# Side-chain substitutions in a minibinder against a HotDog domain protein

The starting design was a 94-residue minibinder that set two helices and a strand against its target, an acyl-CoA thioesterase-like N-terminal HotDog domain-containing protein from Alphaproteobacteria. All structures and binding changes were computed, not measured in the lab.

Target sequence: MIQDFLTKLKNRQEFDQSLDISPYAKMMGFRLMREGGELTTVMKFNADLVGSPFPPALHGGTIASLLEMAALMQLIWTIDMTDNSQPFPKTIDVTIDYLRSGKPVDTYARAKVFRRGRRFATLHSEAWQIDQKKPIAAAMLHFQMID

Starting design: MAEPFDEFFRRILAKFINLDARDEDAVDEAVDEVVESAKKFPDRAWALKSMLFDLGHYLAKHVLWPPGDASDEVVRVRITRDGDNYRMTPSRVS

Modelled complex:
């Protein structure tokens, strides 16, 4: 249940665990890691993630999902969603820039809240593999938080 | 649809790989299939949205960039949600 996960986020616990919030996240091998005050979403490499075989490159859609998941987790942490009466944030706009091909290795993503109001939030997310200074993709995301 | 998730995912990807992006009806049909599947299987919405990004990335990379070179341009894919409908826009950023 997502409530146990939200509780760990609210209590600022260090953790590294499977992100089992959907069948897709489980299939992709997404992990959520909180370490040193930073929240990182990890997509463990799996040969099934390769979209282009020549040269091997990750599916752009898997990178997109990683970016969105990182943003969603960051937003949930920021807005403290322990009250079950609040609607879960809904993604309404995602713009992704694919900067470099994804190599067949683990991929990491982090997000920052760019702007947050009562009804909407805008987040920026970046994904990288070996060098965080050379992201493979970046996204700007808009979420609706009310109704 | 009782189709196993990984078989479903690969079947849709195979359709995108063989897609002629100049055939606008085929592109629209592929997008419609993903959108309708997302409405029918909400627990698969992440996977289906991922497939829209795959399609957009493929279209931008292989249709907007002729074979032989486009190495310096950034591929951009935007997906917006309007109610239960998604719109996907692939493009190049220079």
């Amino acid at each position: 249940m997502i409530q146990d996960f939200l509780t760990k986020l609210k209590n600022r616990q260090e953790f590294d665990q499977s992100l089992d919030i959907s069948p897709y996240a489980k299939m992709m091998g997404f992990r959520l890691m909180r370490e040193g005050g930073e929240l990182t979403t990890v997509m463990k490499f799996n040969a099934d993630l390769v979209g282009s075989p020549f040269p091997p490159a990750l599916h752009g859609g898997t990178i997109a999902s990683l970016l969105e998941m990182a943003a969603l987790m960051q937003l949930i942490w920021t807005i403290d969603m322990t009250d079950n009466s609040q609607p879960f944030p809904k993604t309404i706009d995602v713009t992704i820039d694919y900067l470099r091909s994804g190599k067949p290795v683990d991929t990491y993503a982090r997000a920052k809240v760019f702007r947050r109001g009562r009804r909407f939030a805008t987040l920026h997310s970046e994904a990288w593999q070996i060098d965080q200074k050379k992201p493979i993709a970046a996204a700007m995301l808009h979420f609706q938080m009310i109704d | 649809m009782a189709e196993p998730f990984d078989e479903f995912f690969r079947r849709i990807l195979a359709k995108f790989i063989n897609l002629d992006a100049r055939d606008e009806d085929a592109v629209d049909e592929a997008v419609d299939e993903v959108v309708e599947s997302a409405k029918k299987f909400p627990d698969r919405a992440w996977a289906l949205k991922s497939m829209l990004f795959d399609l957009g990335h493929y279209l931008a990379k292989h249709v907007l960039w002729p074979p032989g070179d486009a190495s310096d341009e950034v591929v951009r894919v935007r997906i917006t949600r309007d109610g239960d409908n998604y719109r996907m826009t692939p493009s190049r950023v220079s």

The binder's first strand paired with a target strand, with V75, V77, I79 and R81 forming backbone hydrogen bonds to target Y98, I96, V94 and I92, respectively. On the binder's third helix, W46 lay against target Y24, E68, M69 and L72, while F53 covered target A64, V94 and I96. The first helix reached target Y24, M27, D48 and H59. Each round made substitutions in the running best, initially this design.

## 1. V77→Y

Introduced into this binder, V77→Y was a large setback for predicted binding. In the paired strand, valine had bonded to the backbone of target I96 and rested against target Y98. With tyrosine, the binder could not be placed reliably, which suggested too little room for a ring.

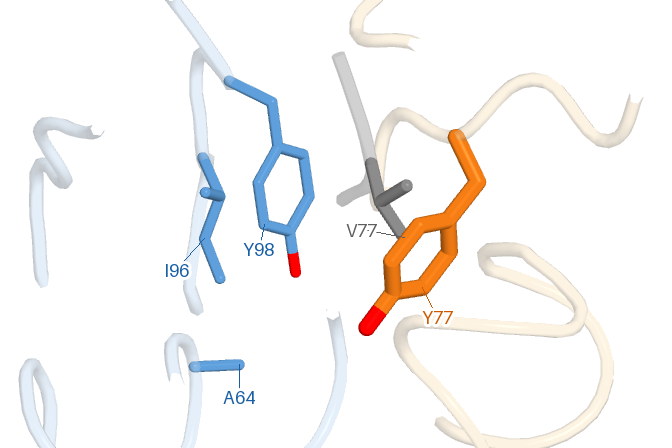
V77→Y near target A64, I96 and Y98, with the old side chain gray, the new one orange and target residues blue. Only one of the repeated predictions is pictured each time, with dashes for its possible hydrogen bonds; only those that persist from model to model count as bonds in the text.

## 2. S50→Y and K61→G

For binding to the target, S50→Y with K61→G was predicted to be harmful. In the third helix, Y50 gave up serine's hydrogen bonds to target Y24 and G61, although it touched both and reached target T62. G61 of the binder lost lysine's marginal contact with target S101. Glycine may also have loosened the helix, but the two effects were not separated.

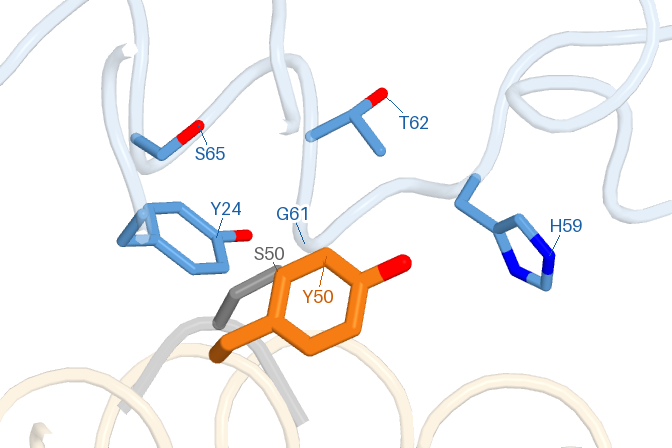
S50→Y beside target Y24, H59, G61 and T62.

## 3. R78→Y and R81→E

The variant carrying R78→Y and R81→E was computed to be neutral for binding. On the strand, Y78 replaced a salt bridge to target D93 with a hydrogen bond and stayed against target T95. E81 stopped packing against target I92 but kept the backbone bond, suggesting that strand pairing mattered more than either arginine. The starting design remained the running best.

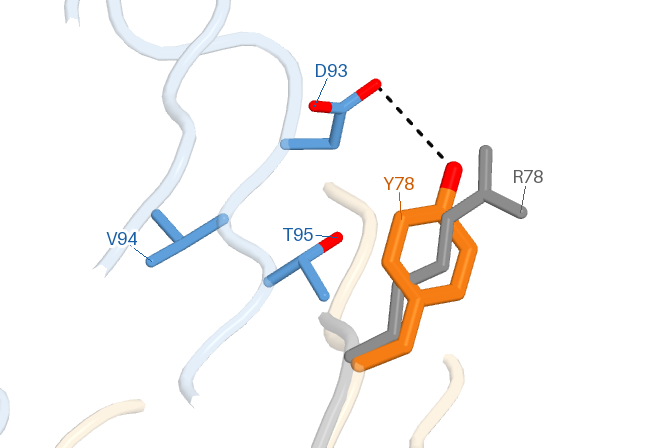
R78→Y with target D93, V94 and T95.

## 4. A2→F

In this binder, A2→F was an improvement for predicted binding. Neither residue held a steady target contact from this N-terminal loop, so any benefit appeared indirect. Nearby, binder F5 gained contacts with target H59 and T62, and binder D6 formed a hydrogen bond to that histidine. The variant became the running best.

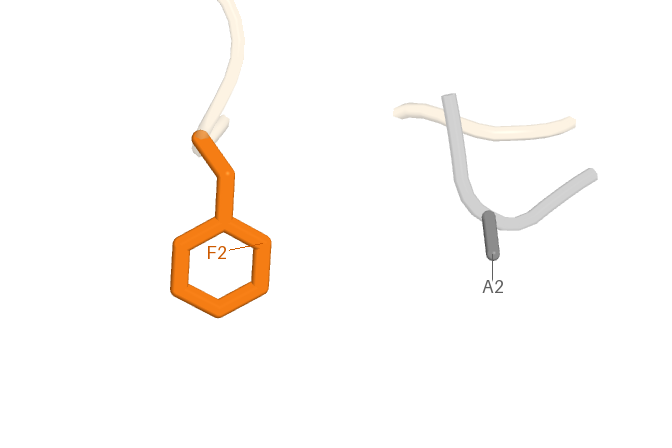
A2→F, with the old binder laid onto the new pose and no target residue near enough to draw.

## 5. D43→S and R78→M

For modelled binding, D43→S with R78→M was harmful. The loop residue D43 had touched target P23 and Y24 and formed hydrogen bonds to target S22 and the Y24 backbone; serine kept only the Y24 packing. M78 lost the salt bridge to target D93. Since that bridge had been expendable in round 3, the loop substitution was the likelier cause.

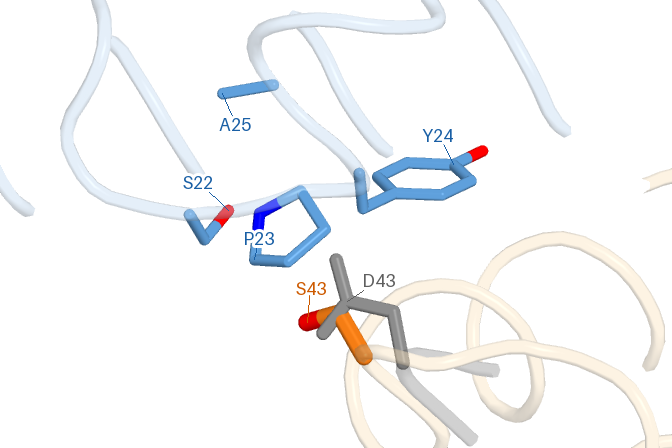
D43→S beside target S22, P23 and Y24.

## 6. K49→N and R81→W

The predicted verdict on K49→N with R81→W was that it destabilized binding. In the third helix, N49 made a hydrogen bond to target E68 where lysine had supplied packing and a salt bridge. W81 preserved the backbone bond to target I92, while binder F5 lost target H59. The missing charge pair may have contributed, though neither substitution was tested alone.

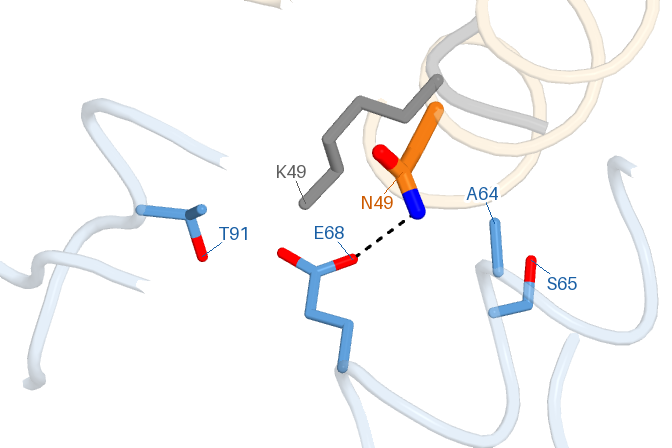
K49→N near target A64, S65, E68 and T91.

## 7. W46→Q

Introduced into the running best, W46→Q was a large predicted setback. Tryptophan had spanned target Y24, S65, E68 and M69, whereas glutamine reached only Y24. Binder F5, D43 and D54 also lost contacts, although T80 gained a hydrogen bond to target D93. The broad indole ring probably seated the third helix in a way that a flexible polar side chain could not.

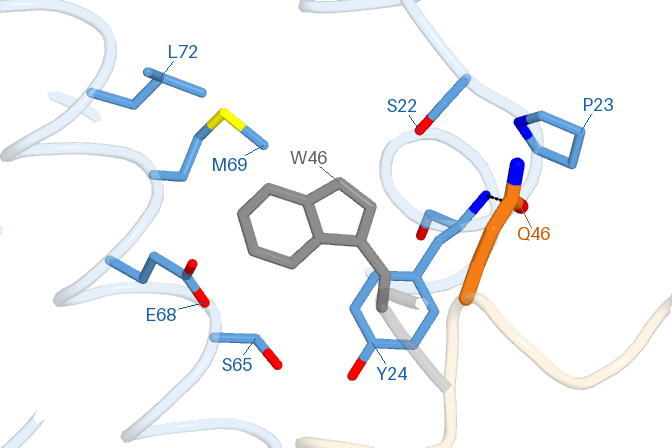
W46→Q among target Y24, S65, E68 and M69.

## 8. F53→W and I79→K

For binding to the target, F53→W with I79→K was predicted to be very harmful. Helical F53 had covered target A64, V94 and I96, and I79 had paired with the target V94 backbone. The variant had no dependable placement. An oversized ring or a charge beside this nonpolar patch could each have been responsible.

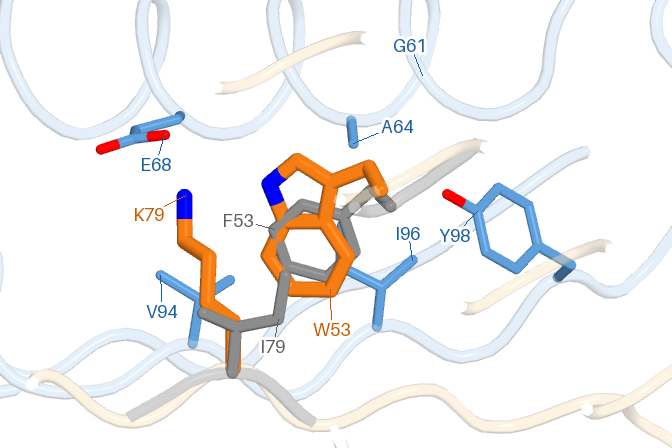
F53→W and I79→K with target A64, V94 and I96.

## 9. F5→I and W46→E

The variant combining F5→I and W46→E was computed to destabilize binding severely. In the first helix, I5 kept none of phenylalanine's contacts with target M27, H59 and T62, while E46 retained only target Y24. The binder shifted, and its D6 and D43 lost contacts. Removing the indole may have sufficed, as in round 7, and target E68 may also have repelled the new glutamate.

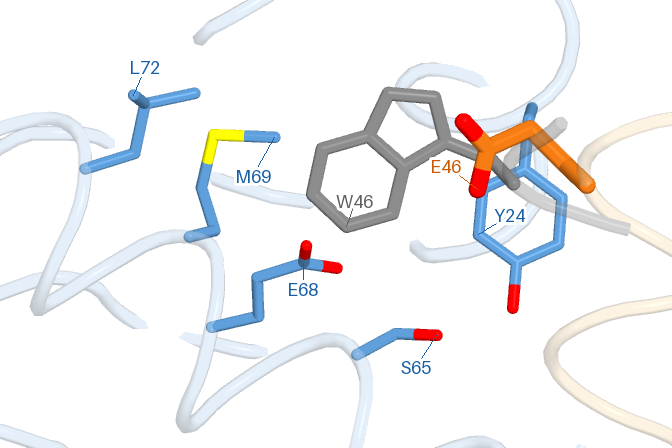
W46→E near target Y24, E68, M69 and L72.

## 10. V77→I

Placed in this binder, V77→I was a setback for predicted binding. Isoleucine kept valine's contacts with target I96 and Y98, but binder V75 stopped packing against the latter. Binder R81 settled against target I92, close to the like charge of target K90. Together with round 1, this suggested that even one extra carbon at position 77 disturbed the strand.

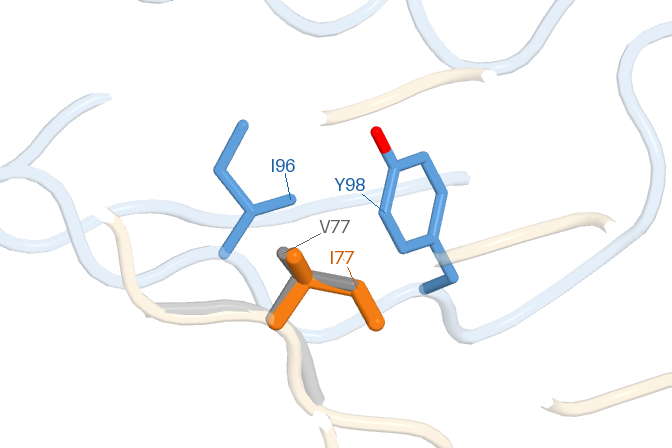
V77→I beside target I96 and Y98.

## 11. M1→K

For predicted binding, M1→K was inconsequential. Neither terminal residue engaged the target steadily, and a contact gained between binder A47 and target Y24 brought no evident benefit. The running best still carried only A2→F.

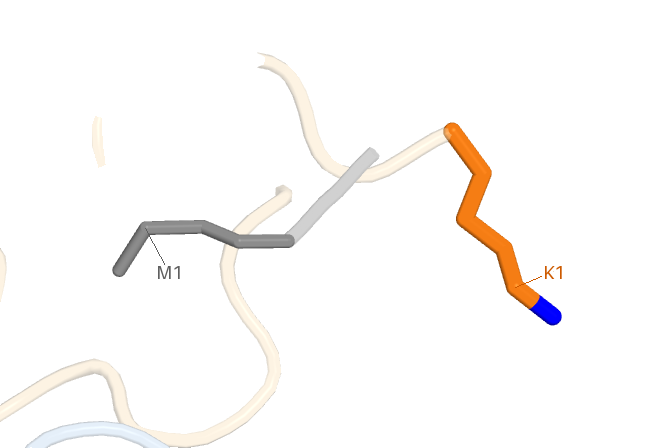
M1→K, with the old binder overlaid on the new pose and no target residue close enough to show.

## 12. S50→F and V75→P

The computed verdict on S50→F with V75→P was that it stabilized binding. F50 exchanged serine's hydrogen bonds for packing across target H59, G61 and T62, while binder F5 withdrew from target H59 and T62. P75 kept both the packing and the backbone bond with target Y98, as proline can still accept a hydrogen bond.

The ring may have covered this surface better, or proline may have stiffened the strand. The similar tyrosine in round 2 had differed in both its hydroxyl and its accompanying substitution, so it did not settle the question. Both substitutions were carried forward.

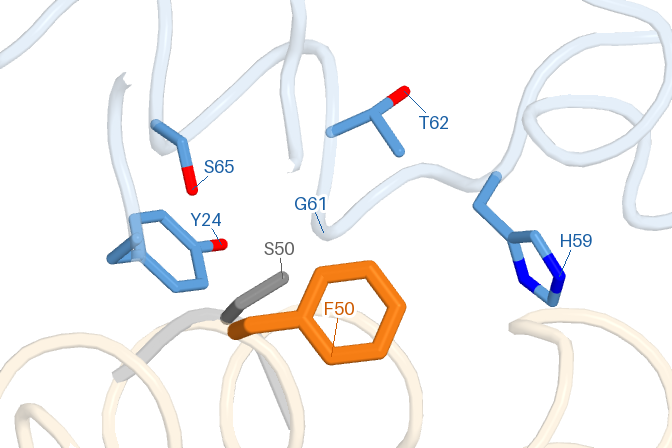
S50→F with target Y24, H59, G61 and T62.

## 13. F53→H

Introduced into the new running best, F53→H was a neutral change for predicted binding. Histidine met the same target residues, A64, V94 and I96, suggesting that a flat ring of similar size was sufficient. Binder F50 gained target Y24, and binder D43 lost target P23. Phenylalanine was retained.

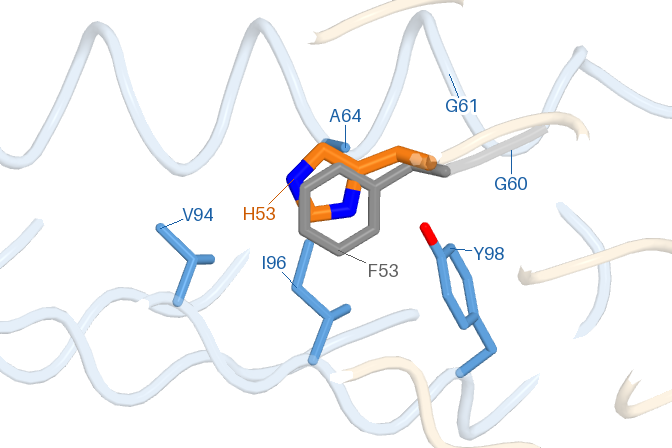
F53→H against target A64, V94 and I96.

## 14. K49→T and R78→V

For binding to the target, K49→T with R78→V was predicted to be inconsequential. The salt bridges to target E68 and D93 both disappeared. However, T49 hydrogen-bonded to target E68 and touched target A64, and V78 stayed against target T95. Threonine's packing may have supplied what asparagine lacked in round 6. Neither substitution was kept.

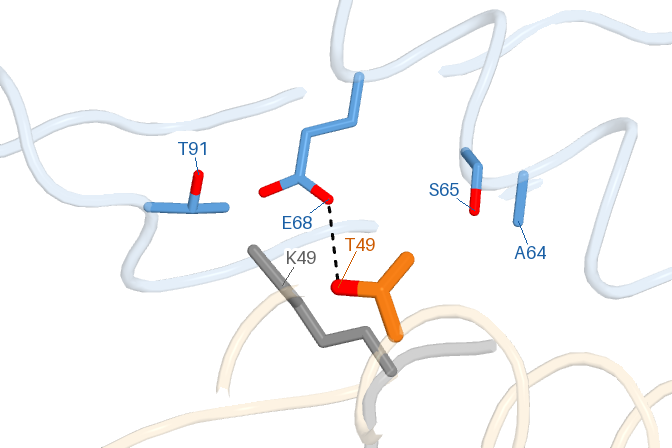
K49→T near target A64, S65 and E68.

## 15. R92→L and V93→A

The variant with R92→L and V93→A was computed to be stabilizing for binding. Both positions lay in the binder's second strand. Before and after, residue 92 had no lasting target contact and residue 93 only grazed target D97. Binder P75 ceased packing against target Y98. The contacts did not explain the gain, but the variant became the running best.

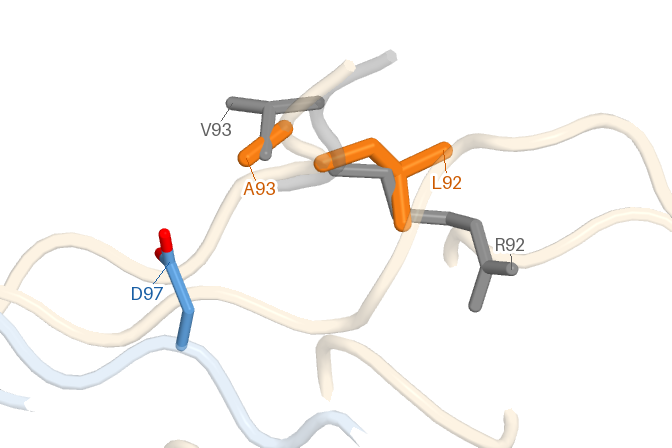
V93→A and R92→L with target D97.

## 16. W46→Q and T80→S

In this binder, W46→Q with T80→S was a setback for predicted binding. Q46 kept target Y24 and added a hydrogen bond to target S22, but lost target S65, E68 and M69. On the strand, S80 touched target D93 as threonine had. Given round 7, losing tryptophan was the probable cause, and the variant was discarded.

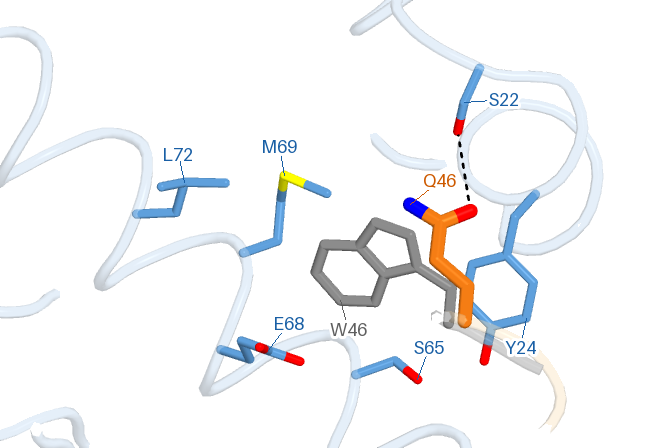
W46→Q with target S22, Y24, S65, E68 and M69.

## The final design and what the target favored

The best design came from round 15 and carried A2→F, S50→F, V75→P, R92→L and V93→A.

Final sequence: MFEPFDEFFRRILAKFINLDARDEDAVDEAVDEVVESAKKFPDRAWALKFMLFDLGHYLAKHVLWPPGDASDEVPRVRITRDGDNYRMTPSLAS

Its predicted binding was far better than the starting design's, and its interface was modelled with confidence. In this complex, binder F2 lay against target M27, M28, D48 and L49, contacts that were not steadily present when it was introduced.

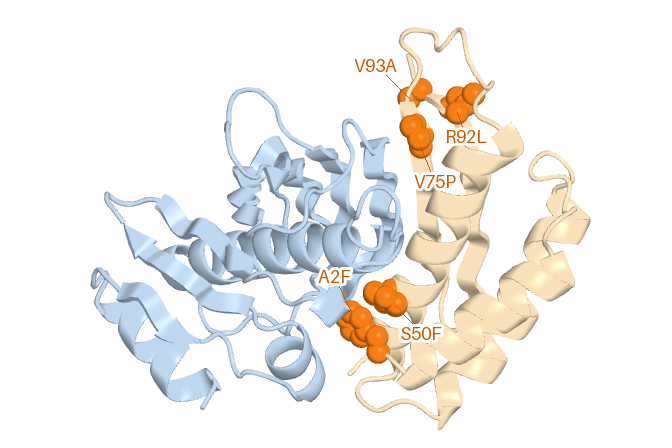
The final complex, with the target pale blue, the binder pale orange and side chains differing from the start as orange spheres.

The predictions favored a binder strand paired along target I92 to Y98, with compact valine at binder position 77. On the third helix, they favored tryptophan at 46 across target Y24, S65, E68 and M69, and a single ring, phenylalanine or histidine, at 53 over target A64, V94 and I96. Phenylalanine was preferred to alanine at binder position 2. Support for binder D43, F50, P75, L92 and A93 came only from paired substitutions, and the salt bridges from binder K49 and R78 appeared replaceable.

The predictions argued against enlarging binder residue 77 or replacing W46 with a smaller polar or acidic side chain. They also disfavored combining tryptophan at 53 with lysine at 79, or tyrosine at 50 with a helical glycine at 61.